The binder covers a helical face of the target that mixes greasy and charged ground. V24, L78, V84, L87 and C88 offer nonpolar contact, H91 adds an aromatic ring, and R83, K92 and K94 bring positive charge, with D21 as a lone acid. Beside them runs a mostly uncharged stretch, T28 to N32. The target is a DinB-like domain-containing protein from Moritella, and the binder is a 75-residue minibinder.

Target sequence: MVIDPVEQFRMVIKGNIEGVDQGVALLTSMTNDQYCMRAKPYVNSCIGEHLRHVLDLYYALKEHVGIIDYDVRRRGALVESCRVTGLCELHKIKTWLLSLQPSMMNNKMIMSTEISMVDTLVAQVETSLIRELIFVSSHAVHHYALMDISAKLCDFDTPDNMGVAPATLTALRNDASCVQ
Starting binder: SRYAKAVLYGVVADYVKDMTDDEIEEFIDDLLAKSDDEEKDGIILALKDARDGPAKLSDDEKDKISYAIDLAASQ

Backbone model:
């Protein structure tokens, strides 16, 4: 089936909303103390810091003026230690995602990010809203996987399939349908 | 304290006043699912402070905040 560009834009928005809803489900499943736990020595960051990072990516995309700078960090922001603030910010991002229109998909922008593990090297490349939404949603899945590991190391449960890639979930659904 | 939590949660009313009743139900359930009593009391106090405070709110906005308070108190 040929997917027209407008339908593909809507599919990308849907995927991003699913990722935000996964963050909501995660925060809904835990206490504020659990949100702030660190599973040292295995994990140096708490769930709150991972979520702040995910939200920073979405805010960089949402609030950009000409250049999306994914290296802007809200270190020490309340969201790192306040689960309620995390839920408020997730719902704000969800509202923003729901407001996006197909006419925006061709908006040109510059993306800026660090690319070196050893030097301070910043790459700047031409991109688009749809490309960056794919990037941010994929990066969020990575952080959800790390948050899930942290929760398990701290002996508390999380929602099913936290941080599992979309393609893996598709494979799992196809295997389940074959059982019949 | 619940008063310190109420200061932290002052933003909650800004979200609630613009929601549908179904959205408020989902949102309050999300906020309170694993909240302790101090967090819950702080959220309720923040909502009351916003509704009863000096800001100009429409009757509909006040009703939305009151609904959120009732939902939170019922949990």
């Amino acid at each position: 089936m040929v997917i027209d560009p407008v339908e593909q834009f809507r599919m990308v928005i849907k995927g991003n909303i699913e990722g935000v809803d996964q963050g909501v489900a995660l925060l809904t499943s835990m206490t504020n103390d659990q949100y702030c736990m660190r599973a040292k020595p295995y994990v140096n960051s708490c769930i709150g810091e991972h979520l702040r990072h995910v939200l920073d990516l979405y805010y960089a995309l949402k609030e950009h003026v000409g250049i999306i700078d994914y290296d802007v960090r809200r270190r020490g922001a309340l969201v790192e230690s306040c689960r309620v603030t995390g839920l408020c910010e997730l719902h704000k991002i969800k509202t923003w995602l729901l407001s996006l229109q197909p006419s925006m998909m061709n908006n040109k922008m510059i993306m800026s990010t660090e690319i070196s593990m050893v030097d301070t090297l910043v790459a700047q490349v031409e991109t688009s809203l749809i490309r960056e939404l794919i990037f941010v949603s994929s990066h969020a899945v990575h952080h959800y996987a790390l948050m899930d590991i942290s929760a398990k190391l701290c002996d508390f449960d999380t929602p099913d399939n936290m941080g599992v890639a979309p393609a893996t979930l598709t494979a799992l659904r196809n295997d389940a349908s074959c059982v019949q | 304290s619940r008063y310190a939590k109420a200061v932290l949660y002052g933003v909650v009313a800004d979200y609630v006043k613009d929601m549908t009743d179904d959205e408020i139900e989902e949102f309050i359930d999300d906020l309170l699912a694993k909240s302790d009593d101090e967090e819950k009391d702080g959220i309720i106090l923040a909502l009351k402070d916003a509704r009863d405070g000096p800001a100009k709110l429409s009757d509909d906005e006040k009703d939305k905040i009151s609904y959120a308070i009732d939902l939170a108190a019922s949990q």

All structures and outcomes here are computed, not measured; the effects on binding are plausible, but they remain predictions. The model does not settle on a reliable placement for the starting binder, so its contacts can't be read with confidence. The starting binder is the first baseline.

Trial 1: E39F

The mutation swaps an acid on the binder's helix 3 for a large aromatic. What E39 touches is unclear, because the baseline has no dependable placement. E39F is inferior by the score, so E39 stays. F39 has no readable contacts either. One inference is that losing a negative charge hurts, since this face of the target carries several positive residues.

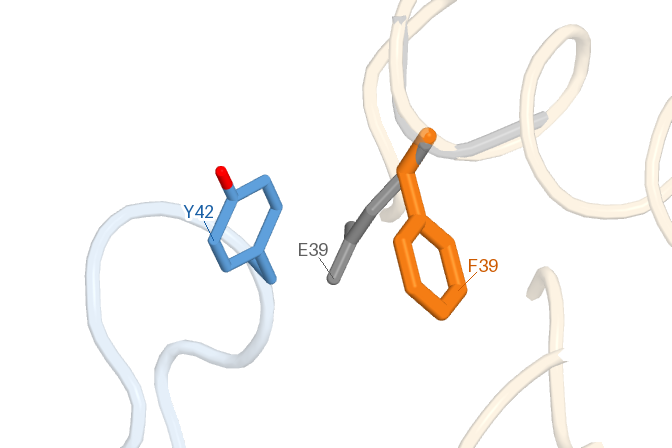
Close-up of E39F, with the old side chain in gray, the new one in orange and the target's Y42 in blue; the old binder is laid onto the new pose. Throughout, dashed lines are the polar contacts of just the one model drawn; only those that persist from model to model count as bonds in the text.

Trial 2: K34D

K34 sits in the loop after the binder's helix 2, and its partners are likewise uncertain. The mutation turns a long positive side chain into a short negative one. It is expected to reduce affinity, and the baseline keeps K34. With no trustworthy pose for D34, the contacts offer no explanation.

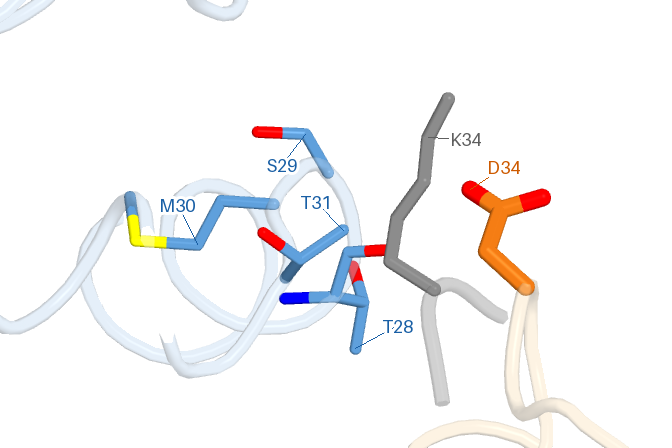
Close-up of K34D, with the target's T28, S29, M30 and T31.

Trial 3: F27Y, A33L, K34S and E39Y

Four mutations arrive together: F27Y and A33L on helix 2, K34S in the loop and E39Y on helix 3. None of the original residues has a contact that can be read reliably. The set scores below the baseline and is dropped. Its own placement is no clearer, so the loss can't be assigned to any one change. F27Y adds a polar hydroxyl, A33L adds bulk, and the other two remove charge.

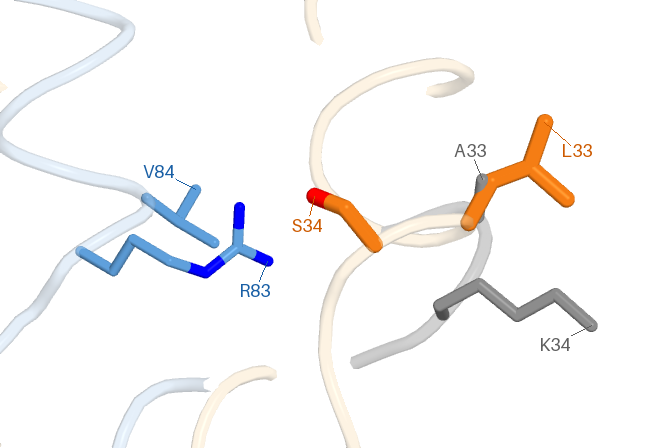
Close-up of K34S and A33L, with the target's R83 and V84; the old binder is laid onto the new pose.

Trial 4: E39M

Here E39 gives way to methionine, which is flexible, nonpolar and uncharged. The contacts of E39 are still unresolved. The result is a predicted loss, and E39 is retained. M39 can't be placed with confidence, but the outcome fits the idea that the acid's charge matters more than added greasy surface.

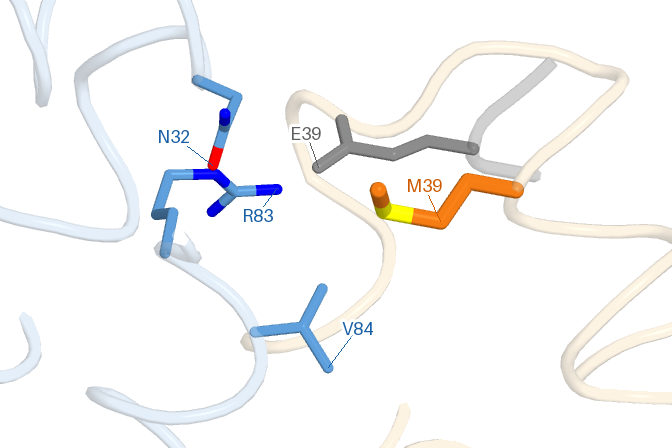
Close-up of E39M, with the target's N32, R83 and V84.

Trial 5: Y9F, D30E, A33I and I43H

This set touches all three helices: Y9F on helix 1, D30E and A33I on helix 2, and I43H on helix 3. The baseline gives no firm contacts for any of them. Together they are expected to make a weaker binder, so none is carried forward. The new pose is also unreliable. Y9F removes a hydroxyl, D30E lengthens an acid, A33I adds bulk and I43H puts a polar ring in place of a greasy chain; which of these costs most is unknown.

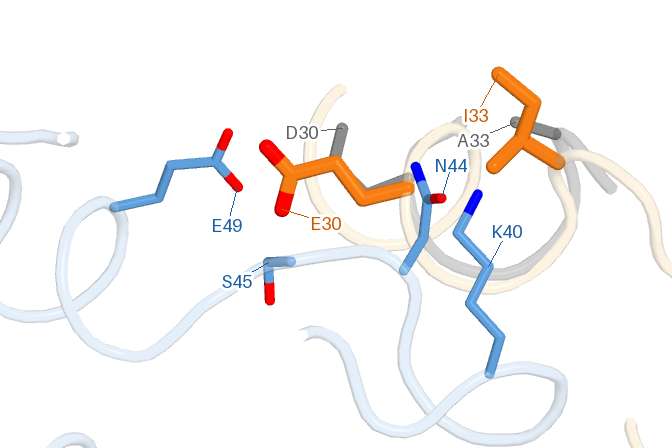
Close-up of D30E and A33I, with the target's K40, N44, S45 and E49; the old binder is laid onto the new pose.

Trial 6: A33L

A33L is now tried alone, near the end of helix 2, where alanine's contacts remain unclear. By the score it is about level with the baseline, which keeps A33. No dependable contact appears for L33. The extra bulk seems neither to help nor to harm, so this change alone gives little reason to blame A33L for the loss in trial 3.

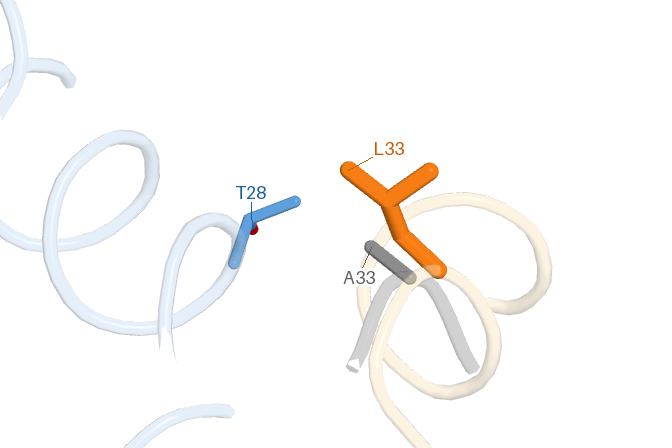
Close-up of A33L, with the target's T28.

Trial 7: Y9F, Y15F, K34D and L45A

Two tyrosines on helix 1 lose their hydroxyls, the loop lysine becomes an acid, and a helix 3 leucine is cut back to alanine. None of the four original residues has a settled partner. The combination is inferior by the score, and the baseline is unchanged. The contacts stay unreadable. K34D also scores below the baseline by itself, so it may contribute here, but the other three can't be judged separately.

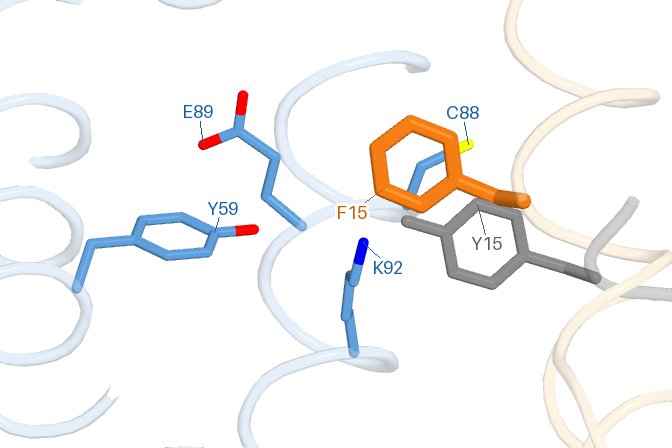
Close-up of Y15F, with the target's Y59, C88, E89 and K92.

Trial 8: E39S

Serine is small and polar, so E39S keeps some polarity but drops the charge and most of the length. As before, E39 has no confirmed partner. The mutation is expected to be a weaker binder, and E39 remains. S39 shows no dependable contact. Phenylalanine, methionine and serine share little except the missing negative charge, which makes that charge the simplest inferred reason.

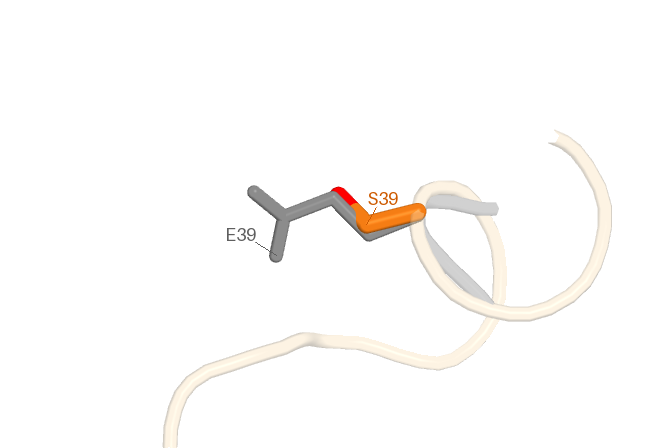
Close-up of E39S, with no target residue close enough to be drawn; the old binder is laid onto the new pose.

Trial 9: Y9W

On helix 1, Y9W exchanges one aromatic for a larger one. What Y9 meets on the target can't yet be stated firmly. A predicted loss follows, and Y9 is kept. W9 has no reliable placement; tryptophan's greater size may be hard to fit, though that is only an inference.

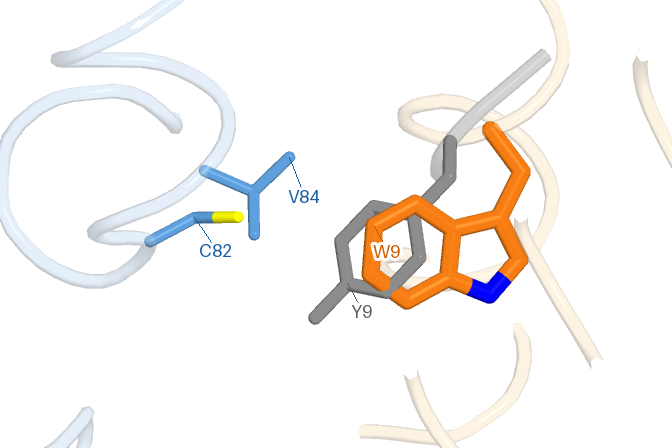
Close-up of Y9W, with the target's C82 and V84.

Trial 10: L8A

L8A trims a greasy helix 1 side chain down to a methyl group. The contacts of L8 are unresolved in the baseline. The score barely moves, so no real change in affinity is expected, and L8 stays. A8 can't be read either, and nothing in the contacts says why the trimming is tolerated.

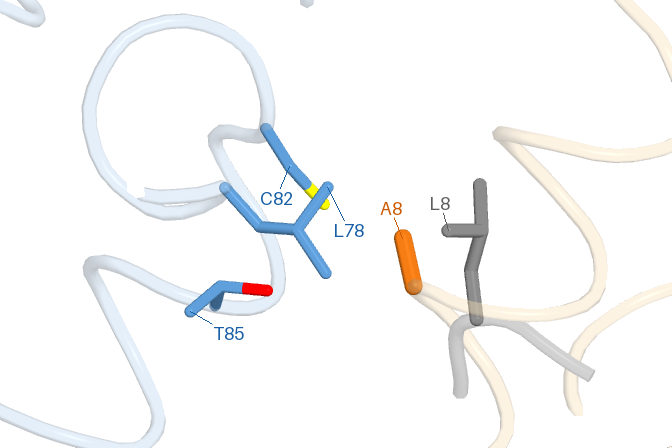
Close-up of L8A, with the target's L78, C82 and T85.

Trial 11: V11I, F27Y, L31A and E39K

This group enlarges V11 on helix 1, adds a hydroxyl at F27 and shrinks L31 on helix 2, and reverses the charge of E39 on helix 3. No original contact is certain. The set scores below the baseline and is set aside. With no dependable new contacts, the blame can't be divided, though E39K again removes the acid, this time putting a positive charge in its place.

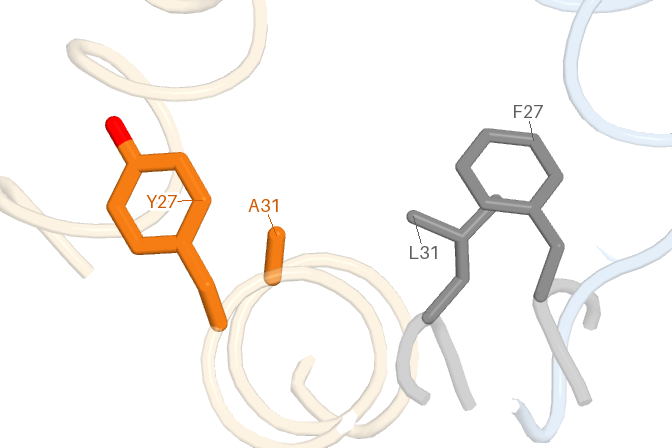
Close-up of L31A and F27Y, with no target residue close enough to be drawn; the old binder is laid onto the new pose.

Trial 12: V11D

V11D replaces a nonpolar helix 1 residue with a short acid. V11 has no contact that can be trusted. The mutant is superior by the score and becomes the new baseline. The binder's contacts can now be read, yet D11 itself holds no lasting contact with the target. The gain therefore isn't explained by a direct partner; at most, the result suggests that a greasy side chain isn't needed here.

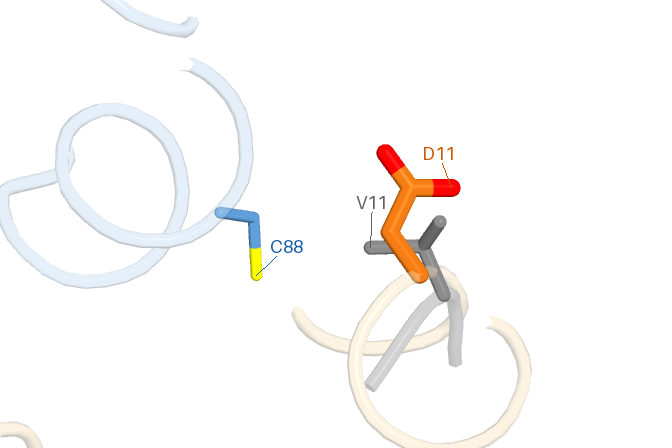
Close-up of V11D, with the target's C88.

Trial 13: Y15F and L31I

In the baseline, Y15 on helix 1 packs against the target's C88 and K92. L31 on helix 2 packs against V84 and L87, and its backbone hydrogen-bonds to R83. The pair Y15F and L31I is expected to enhance affinity, and both are carried forward. The new residues keep all of those contacts, while a salt bridge between the binder's E39 and R83 disappears. Perhaps F15 suits the packing without tyrosine's polar hydroxyl, but the two mutations aren't separated.

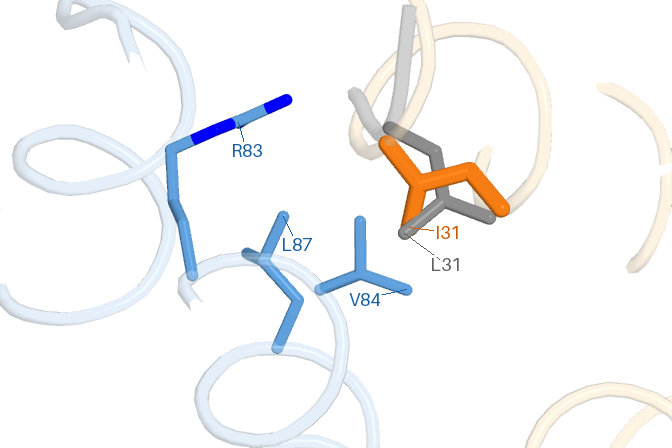
Close-up of L31I, with the target's R83, V84 and L87.

Trial 14: L8A, F15W, K34E and I43M

The baseline has L8 against L78 and C82, F15 against C88 and K92, K34 against S29, M30 and T31, and I43 against V84. All four binder residues change at once. The outcome is a large predicted loss, and the baseline stands. The model no longer places the binder reliably, so every one of these contacts becomes uncertain. L8A alone was about neutral in an earlier background, but nothing here shows which mutation does the damage.

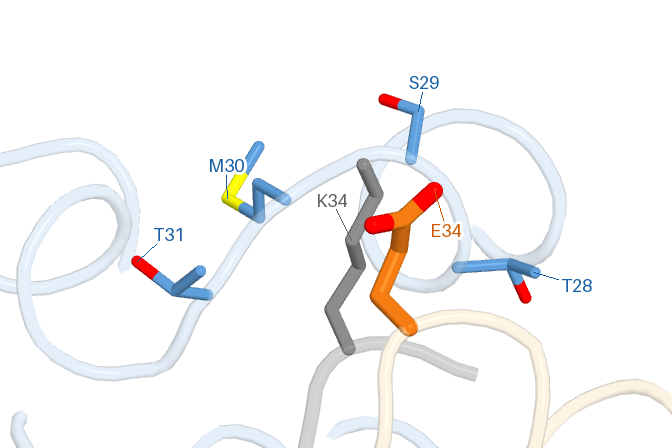
Close-up of K34E, with the target's T28, S29, M30 and T31.

Trial 15: Y9V

Y9 packs against the target's V84 from helix 1. Y9V keeps a nonpolar side chain but gives up the aromatic ring. It is expected to be a weaker binder, and Y9 is retained. V9 still reaches V84, and the binder's E26 even gains packing on H91 and a salt bridge with K94. Those additions don't account for the loss; the smaller surface of valine may.

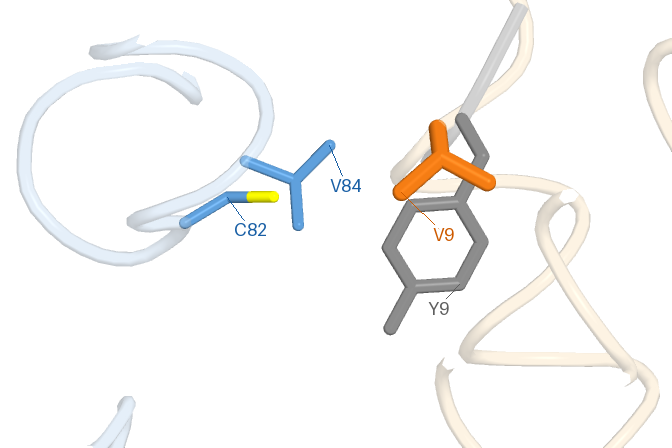
Close-up of Y9V, with the target's C82 and V84.

Trial 16: V7A, E23Q, K34G and A50M

V7 on helix 1 only grazes L78, while K34 in the loop packs against S29, M30 and T31. E23 on helix 2 and A50 on helix 3 have no lasting target contact. With all four mutated, the design scores far above the baseline and replaces it. G34 makes light contact with T28, M30, T31 and R83, Q23 brushes T95, and neither A7 nor M50 holds a steady contact. Elsewhere, F15 and E26 gain packing on H91, though E26 also comes near the like-charged D21. L8 loses C82, and I31 loses its backbone hydrogen bond to R83. Glycine's lack of a side chain may let the loop sit closer, but the gain belongs to the group.

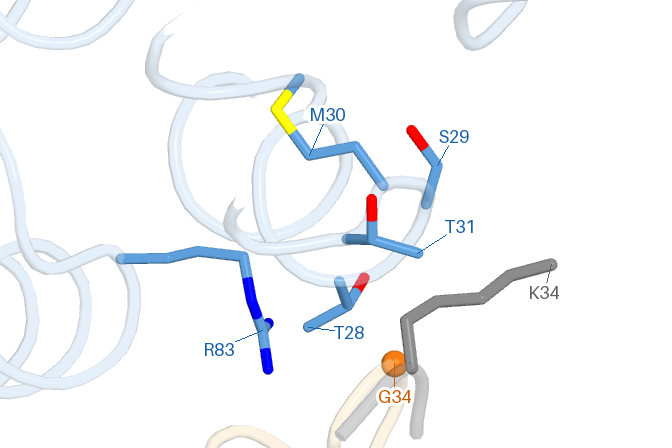
Close-up of K34G, with the target's T28, S29, M30, T31 and R83.

Trial 17: I43L

I43 on helix 3 packs against V84. I43L changes the branching of a greasy side chain while keeping its size. This brings a predicted gain, and L43 joins the baseline. L43 has no steady target contact, and A33 loses a backbone hydrogen bond to R83. In exchange, Y9 packs on C82 and V12 on V84. That added nonpolar contact from helix 1 may outweigh what is lost.

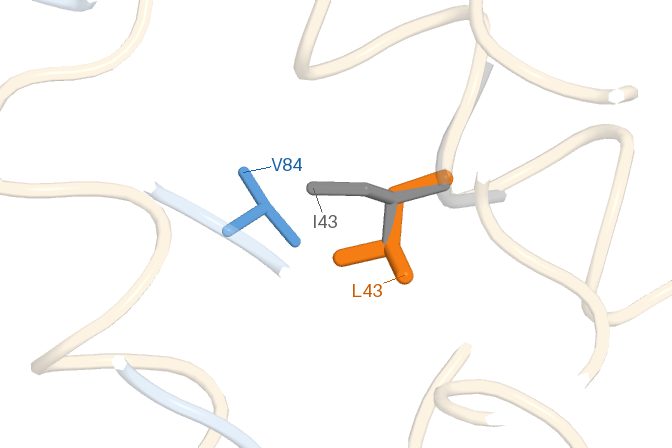
Close-up of I43L, with the target's V84.

The design after I43L is the best overall, with a confident predicted interface and a score far above the start.

Final binder: SRYAKAALYGDVADFVKDMTDDQIEEFIDDILAGSDDEEKDGLILALKDMRDGPAKLSDDEKDKISYAIDLAASQ

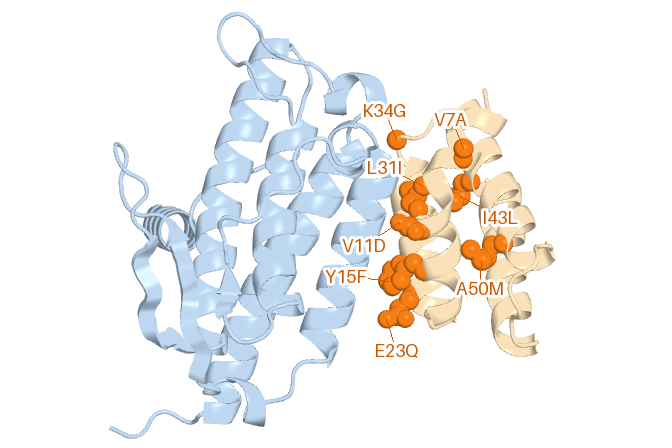
The whole final complex, with the target in pale blue, the binder in pale orange and the side chains that differ from the start as orange spheres.

What this target wants from a binder

The predictions favor a nonpolar and aromatic strip on helix 1. L8 meets L78, Y9 meets C82 and V84, V12 meets V84 and C88, and F15 meets C88, H91 and K92. Keep tyrosine at 9: both W and V score lower alone, and F appears only in losing groups. At 15, phenylalanine is in the best design, but its own effect is never isolated. L8 makes a sensible contact, yet trimming it alone changed little in the early background.

Helix 2 supplies the rest. F27 packs on C88 and H91, and I31 covers V84 and L87 while its backbone bonds to R83. E26 pairs with K94, although D21 is an unfavorable neighbor. D30 packs on V24 and T28 and hydrogen-bonds to H91. A small A33 fits against T28, and S35 hydrogen-bonds to R83.

In the loop, glycine at 34 belongs to the strongest group, while aspartate alone scores lower. At 11, aspartate is favored despite touching nothing steadily, and at 43 leucine is preferred over isoleucine. Avoid replacing E39: F, M and S each lose alone, though its salt bridge to R83 is absent from the final interface, so the reason remains open.